Residue replacements in an antibody Fv against a BrnT family toxin

The antibody fragment considered here covers a surface of a BrnT family toxin made of β-strands and the helices that flank them. The strands present a mixture of hydrophobic and charged side chains, while the helices, near either end of the sequence, are largely polar. All structures and binding outcomes described here are computational estimates, and none has been measured.

Target sequence: MTWTEESEDHIARHGVTPEEVQEALYTRPRWITPGRGETTLVFAMTDAGRYLLVVIAPAHDGGAYVVTARDLNDSERRTFRRKGR

Starting design: VH: QVQLVQSGAEVKKPGSSVKVSCKASGYGLLIYVISWVRQAPGQGLEWIGGIFVLRGKTNYNAKFQGRVTITVDKSTTTAYMELSSLRSEDTAVYFCARNIYWPGTDDDVVWGQGTTVTVSS VL: DIQMTQSPSSLSASVGDRVTITCKASQSIIPAVAWYQQKPGKAPKFLIYAADSRASGVPDRFSGSGSGTDFTLTISSLQPEDFATYFCLQTLLYPDTFGQGTKLEIK

Folding the sequences together gives this model.
Amino acid sequence: MTWTEESEDHIARHGVTPEEVQEALYTRPRWITPGRGETTLVFAMTDAGRYLLVVIAPAHDGGAYVVTARDLNDSERRTFRRKGR
Amino acid sequence: QVQLVQSGAEVKKPGSSVKVSCKASGYGLLIYVISWVRQAPGQGLEWIGGIFVLRGKTNYNAKFQGRVTITVDKSTTTAYMELSSLRSEDTAVYFCARNIYWPGTDDDVVWGQGTTVTVSS
Amino acid sequence: DIQMTQSPSSLSASVGDRVTITCKASQSIIPAVAWYQQKPGKAPKFLIYAADSRASGVPDRFSGSGSGTDFTLTISSLQPEDFATYFCLQTLLYPDTFGQGTKLEIK
Repeated sequence: MTWTEESEDHIARHGVTPEEVQEALYTRPRWITPGRGETTLVFAMTDAGRYLLVVIAPAHDGGAYVVTARDLNDSERRTFRRKGR
Repeated sequence: QVQLVQSGAEVKKPGSSVKVSCKASGYGLLIYVISWVRQAPGQGLEWIGGIFVLRGKTNYNAKFQGRVTITVDKSTTTAYMELSSLRSEDTAVYFCARNIYWPGTDDDVVWGQGTTVTVSS
Repeated sequence: DIQMTQSPSSLSASVGDRVTITCKASQSIIPAVAWYQQKPGKAPKFLIYAADSRASGVPDRFSGSGSGTDFTLTISSLQPEDFATYFCLQTLLYPDTFGQGTKLEIK
């Protein structure tokens, strides 16, 4: 997972750490859906029970980088619970 | 704090082109999209297109495909929207906005003040 | 393309009223829906993101809700400064699409 200083600074405004993002991306349950352009939306829960939205996009090296991450709001949690596994 | 300052009003003749600038000041641009939206007099808002700054990747509303070009100059943190083959129905206020590459899901949104483009006779 | 159909197109109300504006998406979407307020001659003002999250500095009387295809903006007690045009916007998939707008007028 590729990170920029800008994206790390941005997610810190939401109180989210890179470690929580990594946990959300690689731990079940999660729900993944395409976003606009080249983005992918990851709805997930951390081991501590924190519900996150993580937005990723393609990196130049064939991997992915984190655009943003934040807590889910009530509408998003309701959507995740219906669709996530 | 980020502000978007747009270039001044333009009066154009049909068939010509207009290029509107949108200069960002403040922190960071790389994880953002610069979007362009217009509003004809008395009408609603219409999305024209946007550019993902990091990748230089553009997406356009099909209505404008072939007539619009959106670019960004990272060294001056300025985005541009050029609309060609102007006609009277292109008379509108043109806005730029900066938002996270996936806007509408984050509170990090800033709008420019708008640029009036008038296309007449 | 995802179309956003906004209703009503106009609405008359008095100060203190509770007002609800709706947007219907042409297909079920995740709540990537924003709400904007616009006064004549001004840029749109950001109110709500992700269907129900208030933007920074937006008064408590503004709230959003919705999922699937149906999304609402509610103003719980209308103030004089709230008379404006309101737009919804979806940004889940390109092209980004606005609702037609709802003009909120003083009765």

Numbering runs sequentially along each chain and follows no antibody convention. Binder residues are marked heavy-chain or light-chain, and all others belong to the target. In the starting model, CDR-H1 meets the helix bearing E6 and H10, CDR-H2 lies near E38 and Y65, and CDR-H3 reaches across the strands. The light chain touches W31, R36 and the region around N73. Each step makes one replacement in the working design, the best variant up to that point.

1. Heavy-chain W102→G, in CDR-H3, gives a variant predicted to bind far more tightly than the starting design. The tryptophan rests against R36 and L41 on the target's strands, whereas the glycine forms a backbone hydrogen bond to R36. Heavy-chain N99 and the backbone of heavy-chain I100 also gain hydrogen bonds to this arginine, although heavy-chain P103 loses contact with it. Removing the bulky ring probably gives the loop the room and flexibility to arrange its polar groups around R36. The replacement enters the working design.

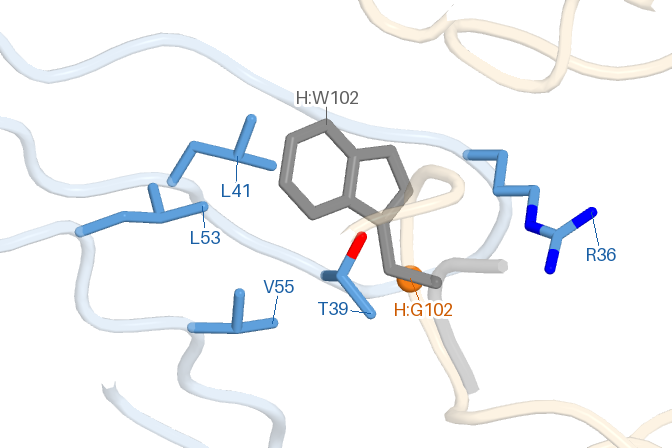
Heavy-chain W102→G, with the old side chain in gray, the new residue in orange, and target R36, T39, L41, L53 and V55 in blue. Each close-up shows one of several predicted models, with close polar atoms joined by dashes; the discussion ignores those that don't recur across predictions.

2. It would seem that light-chain A50→Q, in CDR-L2, leaves predicted affinity lower. Both residues form a backbone hydrogen bond to N73, and the longer glutamine also reaches R70. Elsewhere, contacts with E6 and E38 are gained, but those from CDR-H3 to G35 and L53 and from light-chain P31 to S75 are lost. The extra bulk may shift the way the Fv sits on the target. Alanine is retained.

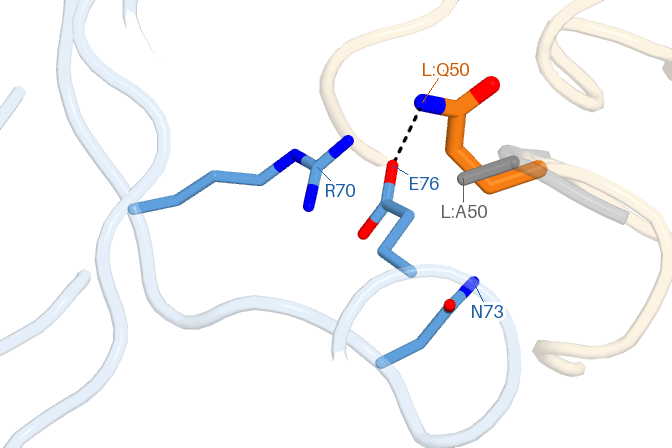
Light-chain A50→Q beside target R70, N73 and E76.

3. The light-chain P31→R variant, modelled with the target, appears to be a much weaker binder. This CDR-L1 proline lies against the helical residues S75 and E76. Arginine keeps those contacts and adds a hydrogen bond to T79, but light-chain I30 leaves F43, and hydrogen bonds are lost from heavy-chain N99 to R36 and from light-chain D52 to the S75 backbone. Proline's rigid ring may hold the loop in a shape worth more than the added bond. Proline stays.

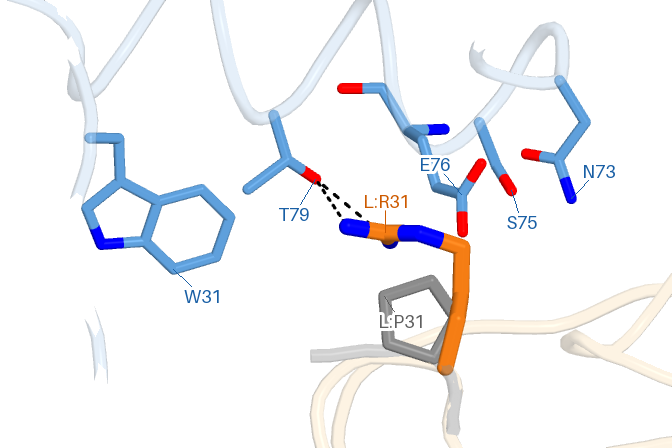
Light-chain P31→R with target W31, N73, S75, E76 and T79.

4. With heavy-chain Y101→A, in CDR-H3, the Fv is predicted to be a better binder than the working design. Tyrosine contacts G37, T39 and A57 and forms a hydrogen bond to the E38 backbone, while alanine only grazes R36, T39 and V67. The gains lie in other loops: heavy-chain F52 meets A57, and heavy-chain L30 and I31 add contacts with E6. A large side chain can make good contacts of its own yet keep its neighbours from settling, which may be the case here. Alanine is carried forward along with heavy-chain G102.

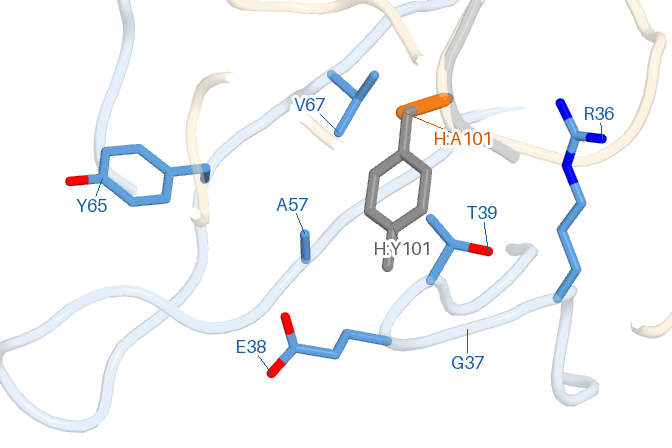
Heavy-chain Y101→A among target R36, G37, E38, T39, A57 and V67.

5. For heavy-chain D108→H, also in CDR-H3, the computed result is a large loss of binding. Aspartate lies against H10 and forms a salt bridge with R13, both on the target's N-terminal helix. Histidine makes no lasting contact with the target. Since the other contacts are unchanged, the likely cause is the removal of a short, negatively charged side chain from beside the arginine. The working design keeps aspartate.

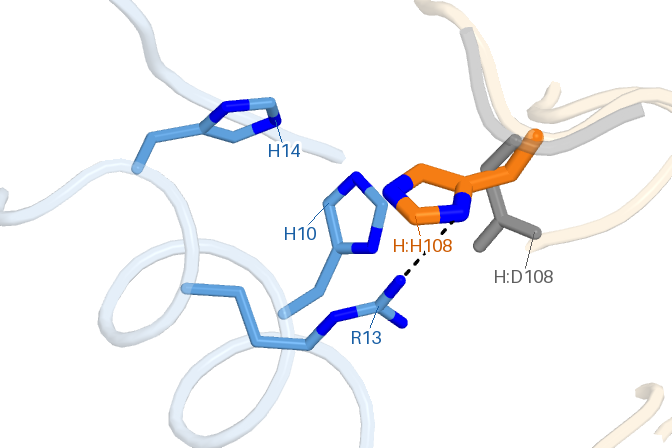
Heavy-chain D108→H near target H10, R13 and H14.

6. Set against the working design, the heavy-chain L30→W variant is expected to bind far more weakly. This CDR-H1 leucine touches E6 and forms a backbone hydrogen bond to it. Tryptophan still touches E6, but that bond disappears, as does the one from the backbone of heavy-chain L29. The large ring seems to disturb the stretch of main chain that holds the glutamate. Leucine is retained.

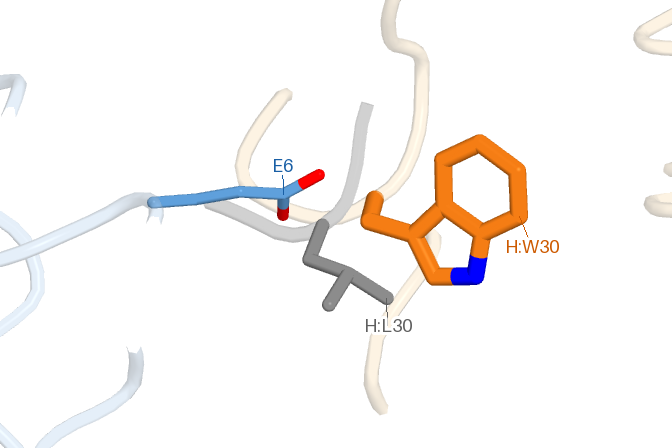
Heavy-chain L30→W next to target E6.

7. Heavy-chain Y27→N, in CDR-H1, appears to leave predicted affinity about where it was. Tyrosine rests on E6 and forms hydrogen bonds to the E6 backbone and to D9. The shorter asparagine has no persistent partner on the target, while heavy-chain R55 gains a hydrogen bond to H60. Either that gain compensates, or the tyrosine's contacts contribute little. With no advantage to the change, tyrosine stays.

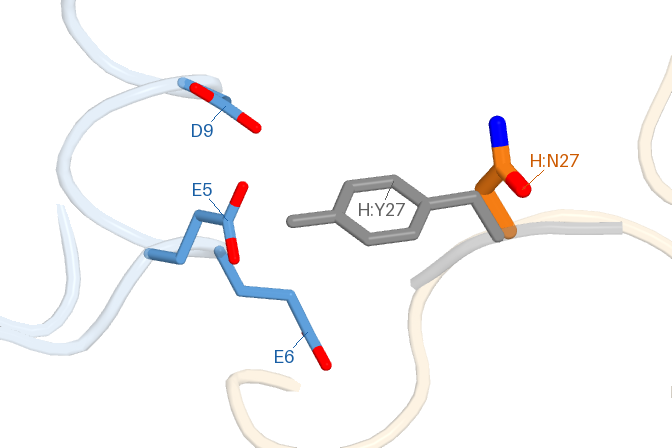
Heavy-chain Y27→N with target E5, E6 and D9.

8. Modelled in the complex, the heavy-chain I31→K variant is seemingly a much weaker binder. Isoleucine, in CDR-H1, fits against E6, S7 and H10, whereas lysine keeps only the contact with H10. The backbone hydrogen bonds to E6 from heavy-chain positions 29, 30 and 31 all vanish. A positive charge might look attractive near a glutamate, but the branched hydrophobic side chain apparently seats the loop so that its backbone can bind E6. The replacement is set aside.

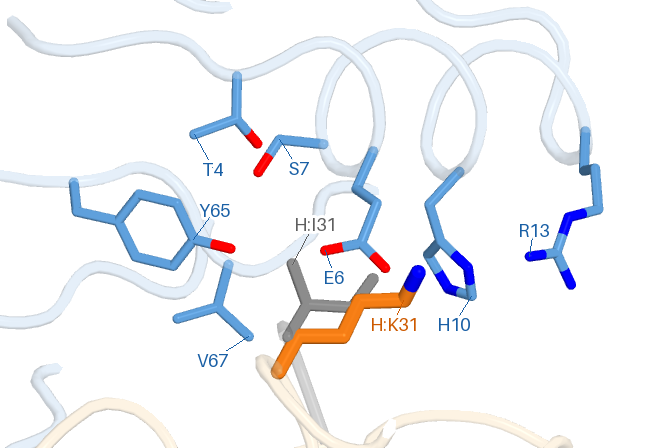
Heavy-chain I31→K among target T4, E6, S7, H10 and R13.

9. Heavy-chain D108→R makes a far worse predicted binder than the working design. Arginine touches both H10 and R13, but it exchanges the aspartate's salt bridge for a positive charge close to R13. Histidine and arginine thus both fare badly here, one losing contact and the other keeping it. Their shared lack of negative charge suggests that charge matters more than contact alone. Aspartate is again retained.

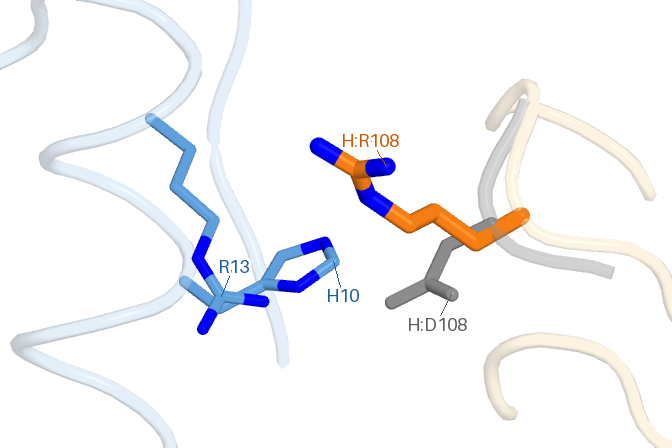
Heavy-chain D108→R beside target H10 and R13.

10. When binding is computed for heavy-chain L29→H, in CDR-H1, the result is a large loss relative to the working design. Both residues form the same backbone hydrogen bond to E6, and nothing changes elsewhere in the interface, so the contacts do not explain the outcome. Leucine may support the loop's own structure in a way that the more polar histidine cannot. Leucine stays.

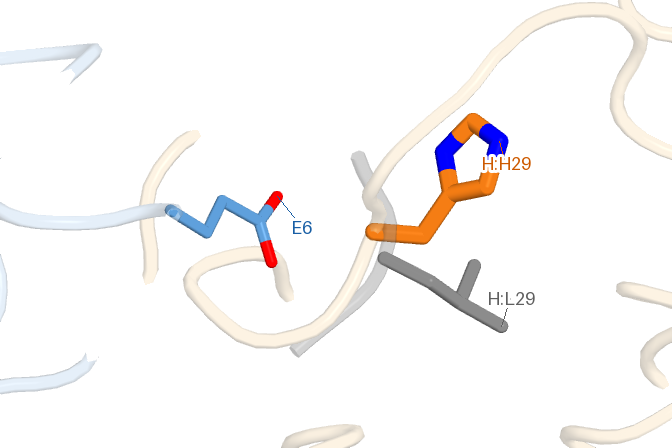
Heavy-chain L29→H next to target E6.

11. Compared with the working design, the heavy-chain R55→L variant is predicted to bind more tightly. This CDR-H2 arginine forms a salt bridge with E38, in a target loop. Leucine instead lies against both E38 and Y65, while heavy-chain T105 loses its contact with L53. A salt bridge can be worth little when both partners interact well with water, and nonpolar contact with the tyrosine ring plausibly offers more. Leucine joins heavy-chain A101 and G102 in the working design.

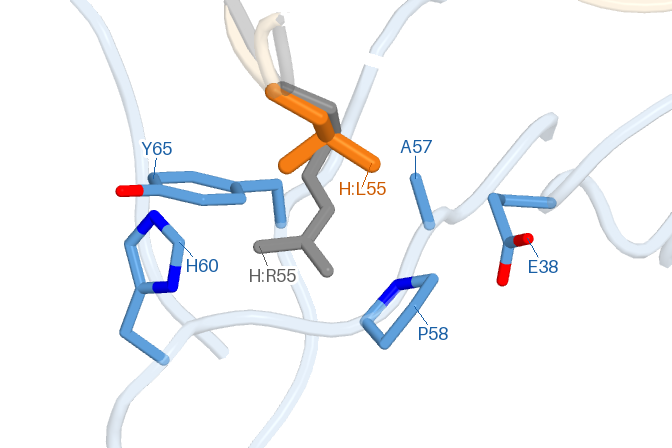
Heavy-chain R55→L with target E38, A57, P58, H60 and Y65.

12. It would seem that light-chain D96→E, in CDR-L3, leaves computed affinity essentially unchanged. Either acid forms a salt bridge with R36. With the longer glutamate, heavy-chain N99 and light-chain T91 lose contacts with R36, while heavy-chain P103 gains one and the heavy-chain G104 backbone bonds to R70. The charge pairing is preserved, and the surrounding changes appear to cancel. Aspartate remains.

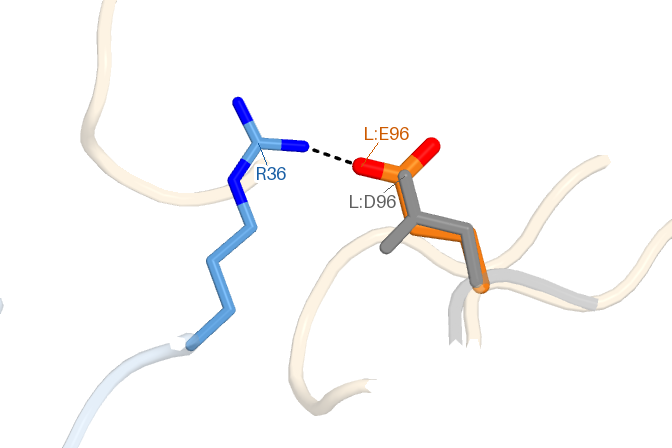
Light-chain D96→E beside target R36.

13. The heavy-chain G102→W variant, which restores the starting residue, is modelled as a weaker binder. Tryptophan contacts R36, L41 and L53, but the backbone hydrogen bonds to R36 from this position and from heavy-chain I100 are lost, and heavy-chain P103 leaves G35. As in step 1, a close approach of the backbone to R36 seems more useful than hydrophobic bulk, even now that the adjacent tyrosine is gone. Glycine is kept.

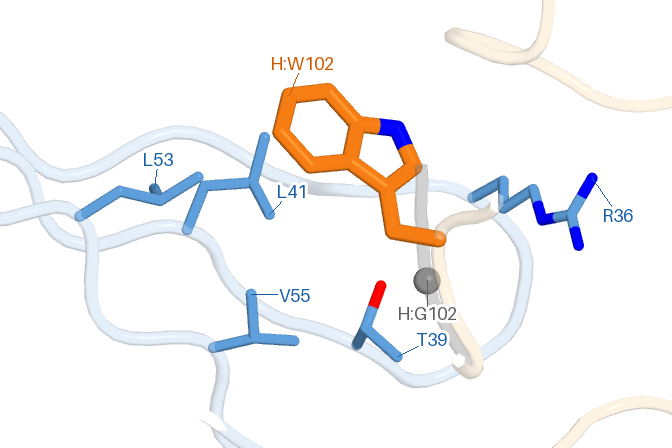
Heavy-chain G102→W among target R36, T39, L41, L53 and V55.

14. With heavy-chain L29→P, the Fv is predicted to be a far worse binder than the working design. The variant cannot be placed reliably on the target, so its contacts are unknown. Leucine forms a backbone hydrogen bond to E6, and proline both lacks an amide hydrogen to donate and restricts the shape of the backbone. Either property could disrupt CDR-H1, although this remains an inference from chemistry. Leucine is retained.

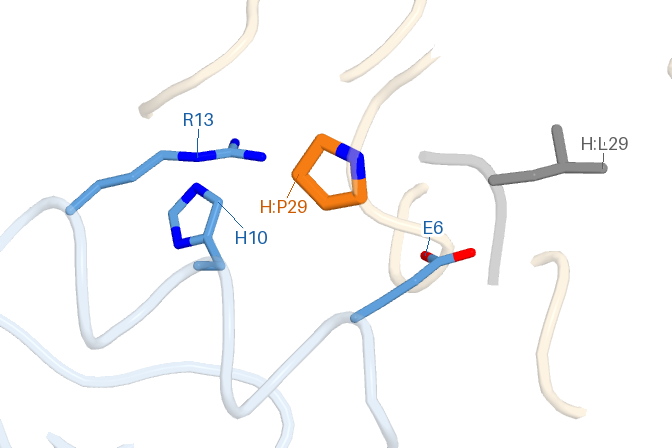
Heavy-chain L29→P, superimposed on the earlier design's pose, with target E6, H10 and R13.

15. For heavy-chain L55→K, the predicted result is a large loss of binding. Lysine forms a salt bridge with E38 and a hydrogen bond to the P58 backbone, but gives up leucine's contact with Y65. In CDR-H1, heavy-chain Y27 also loses contacts with E6 and D9. Both arginine and lysine pair with E38 and both rank below leucine, which suggests that this site rewards nonpolar contact over complementary charge. Leucine stays.

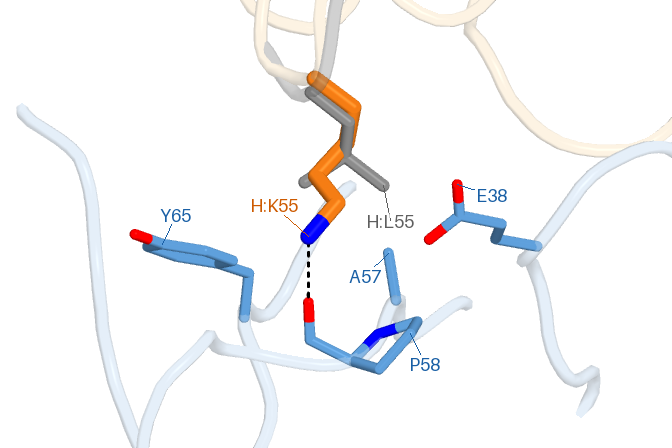
Heavy-chain L55→K near target E38, A57, P58 and Y65.

16. The light-chain Y94→F variant and the working design are expected to bind about equally well. Either aromatic ring, at this CDR-L3 position, lies against R36 and G37, so the hydroxyl group appears dispensable. Elsewhere, gains in contact with R36 and T79 accompany the loss of CDR-H2 contacts with T4 and E38. The working design keeps tyrosine.

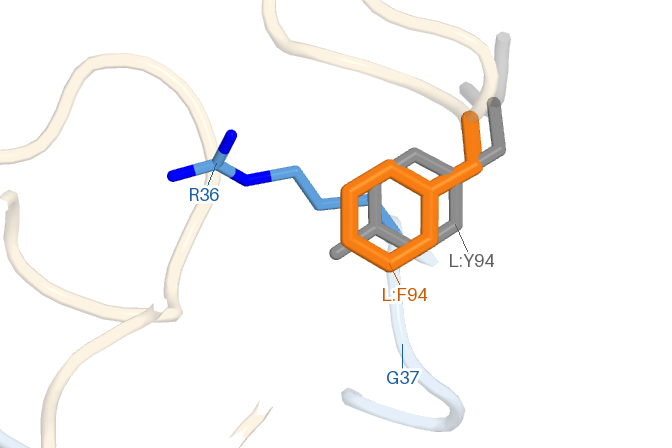
Light-chain Y94→F beside target R36 and G37.

17. Heavy-chain Y32→H, in CDR-H1, appears to leave predicted affinity much lower. Tyrosine only brushes E6, H10 and R13, and histidine only E6, so direct contact explains little. Nearby, however, heavy-chain Y27 loses its hold on D9, and heavy-chain L30 no longer rests against E6. The larger aromatic side chain may brace the loop and position these neighbours. Tyrosine is retained.

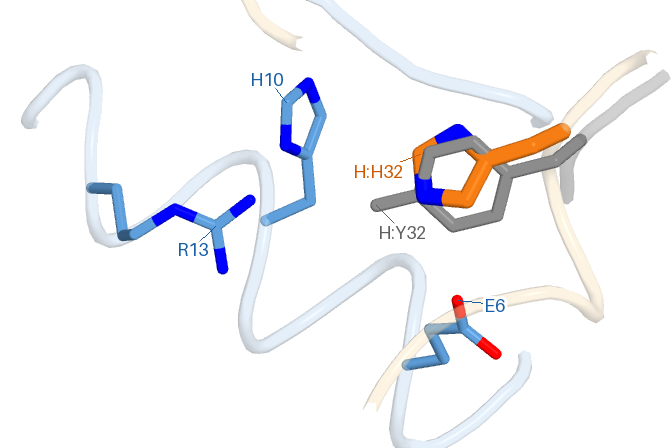
Heavy-chain Y32→H with target E6, H10 and R13.

The best design of the series combines heavy-chain R55→L, Y101→A and W102→G with an unchanged light chain. It is predicted to bind far better than the starting design, and its interface is modelled with confidence.

Final design: VH: QVQLVQSGAEVKKPGSSVKVSCKASGYGLLIYVISWVRQAPGQGLEWIGGIFVLLGKTNYNAKFQGRVTITVDKSTTTAYMELSSLRSEDTAVYFCARNIAGPGTDDDVVWGQGTTVTVSS VL: DIQMTQSPSSLSASVGDRVTITCKASQSIIPAVAWYQQKPGKAPKFLIYAADSRASGVPDRFSGSGSGTDFTLTISSLQPEDFATYFCLQTLLYPDTFGQGTKLEIK

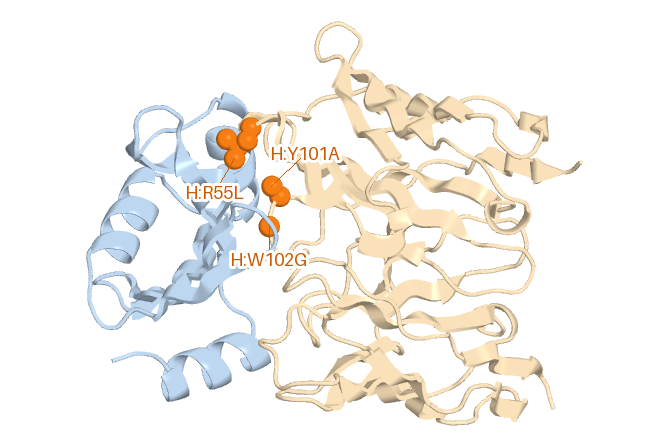
The final complex, with the target in pale blue, the binder in pale orange, and the replacements heavy-chain R55→L, Y101→A and W102→G as orange spheres.

The predictions favor a binder that surrounds the target's R36. Heavy-chain N99 and the backbones of heavy-chain I100, heavy-chain G102 and light-chain L92 supply hydrogen bonds. Light-chain position 96 supplies an acid, either aspartate or glutamate, and light-chain position 94 an aromatic ring, either tyrosine or phenylalanine. Small residues are preferred to large aromatic ones at heavy-chain positions 101 and 102, probably because they let the loops settle against the target.

At the N-terminal helix, the predictions favor a CDR-H1 whose backbone holds E6, with leucine at heavy-chain positions 29 and 30, isoleucine at 31 and tyrosine at 32. Heavy-chain position 27 is more tolerant and accepts asparagine. Aspartate is preferred at heavy-chain position 108, near H10 and R13, although the final model shows it bonded to H10 without the earlier salt bridge. Elsewhere, the favored residues are a nonpolar leucine at heavy-chain position 55, against Y65, and the compact light-chain P31 and A50, near S75 and N73.

The replacements to avoid, on these predictions, are histidine or proline at heavy-chain position 29, tryptophan at 30, lysine at 31, histidine at 32, a positive charge at 55, and histidine or arginine at 108. Long polar side chains at light-chain positions 31 and 50 are likewise disfavored. On this surface, an added contact does not by itself raise predicted affinity, and each must be weighed against what the neighbouring residues lose.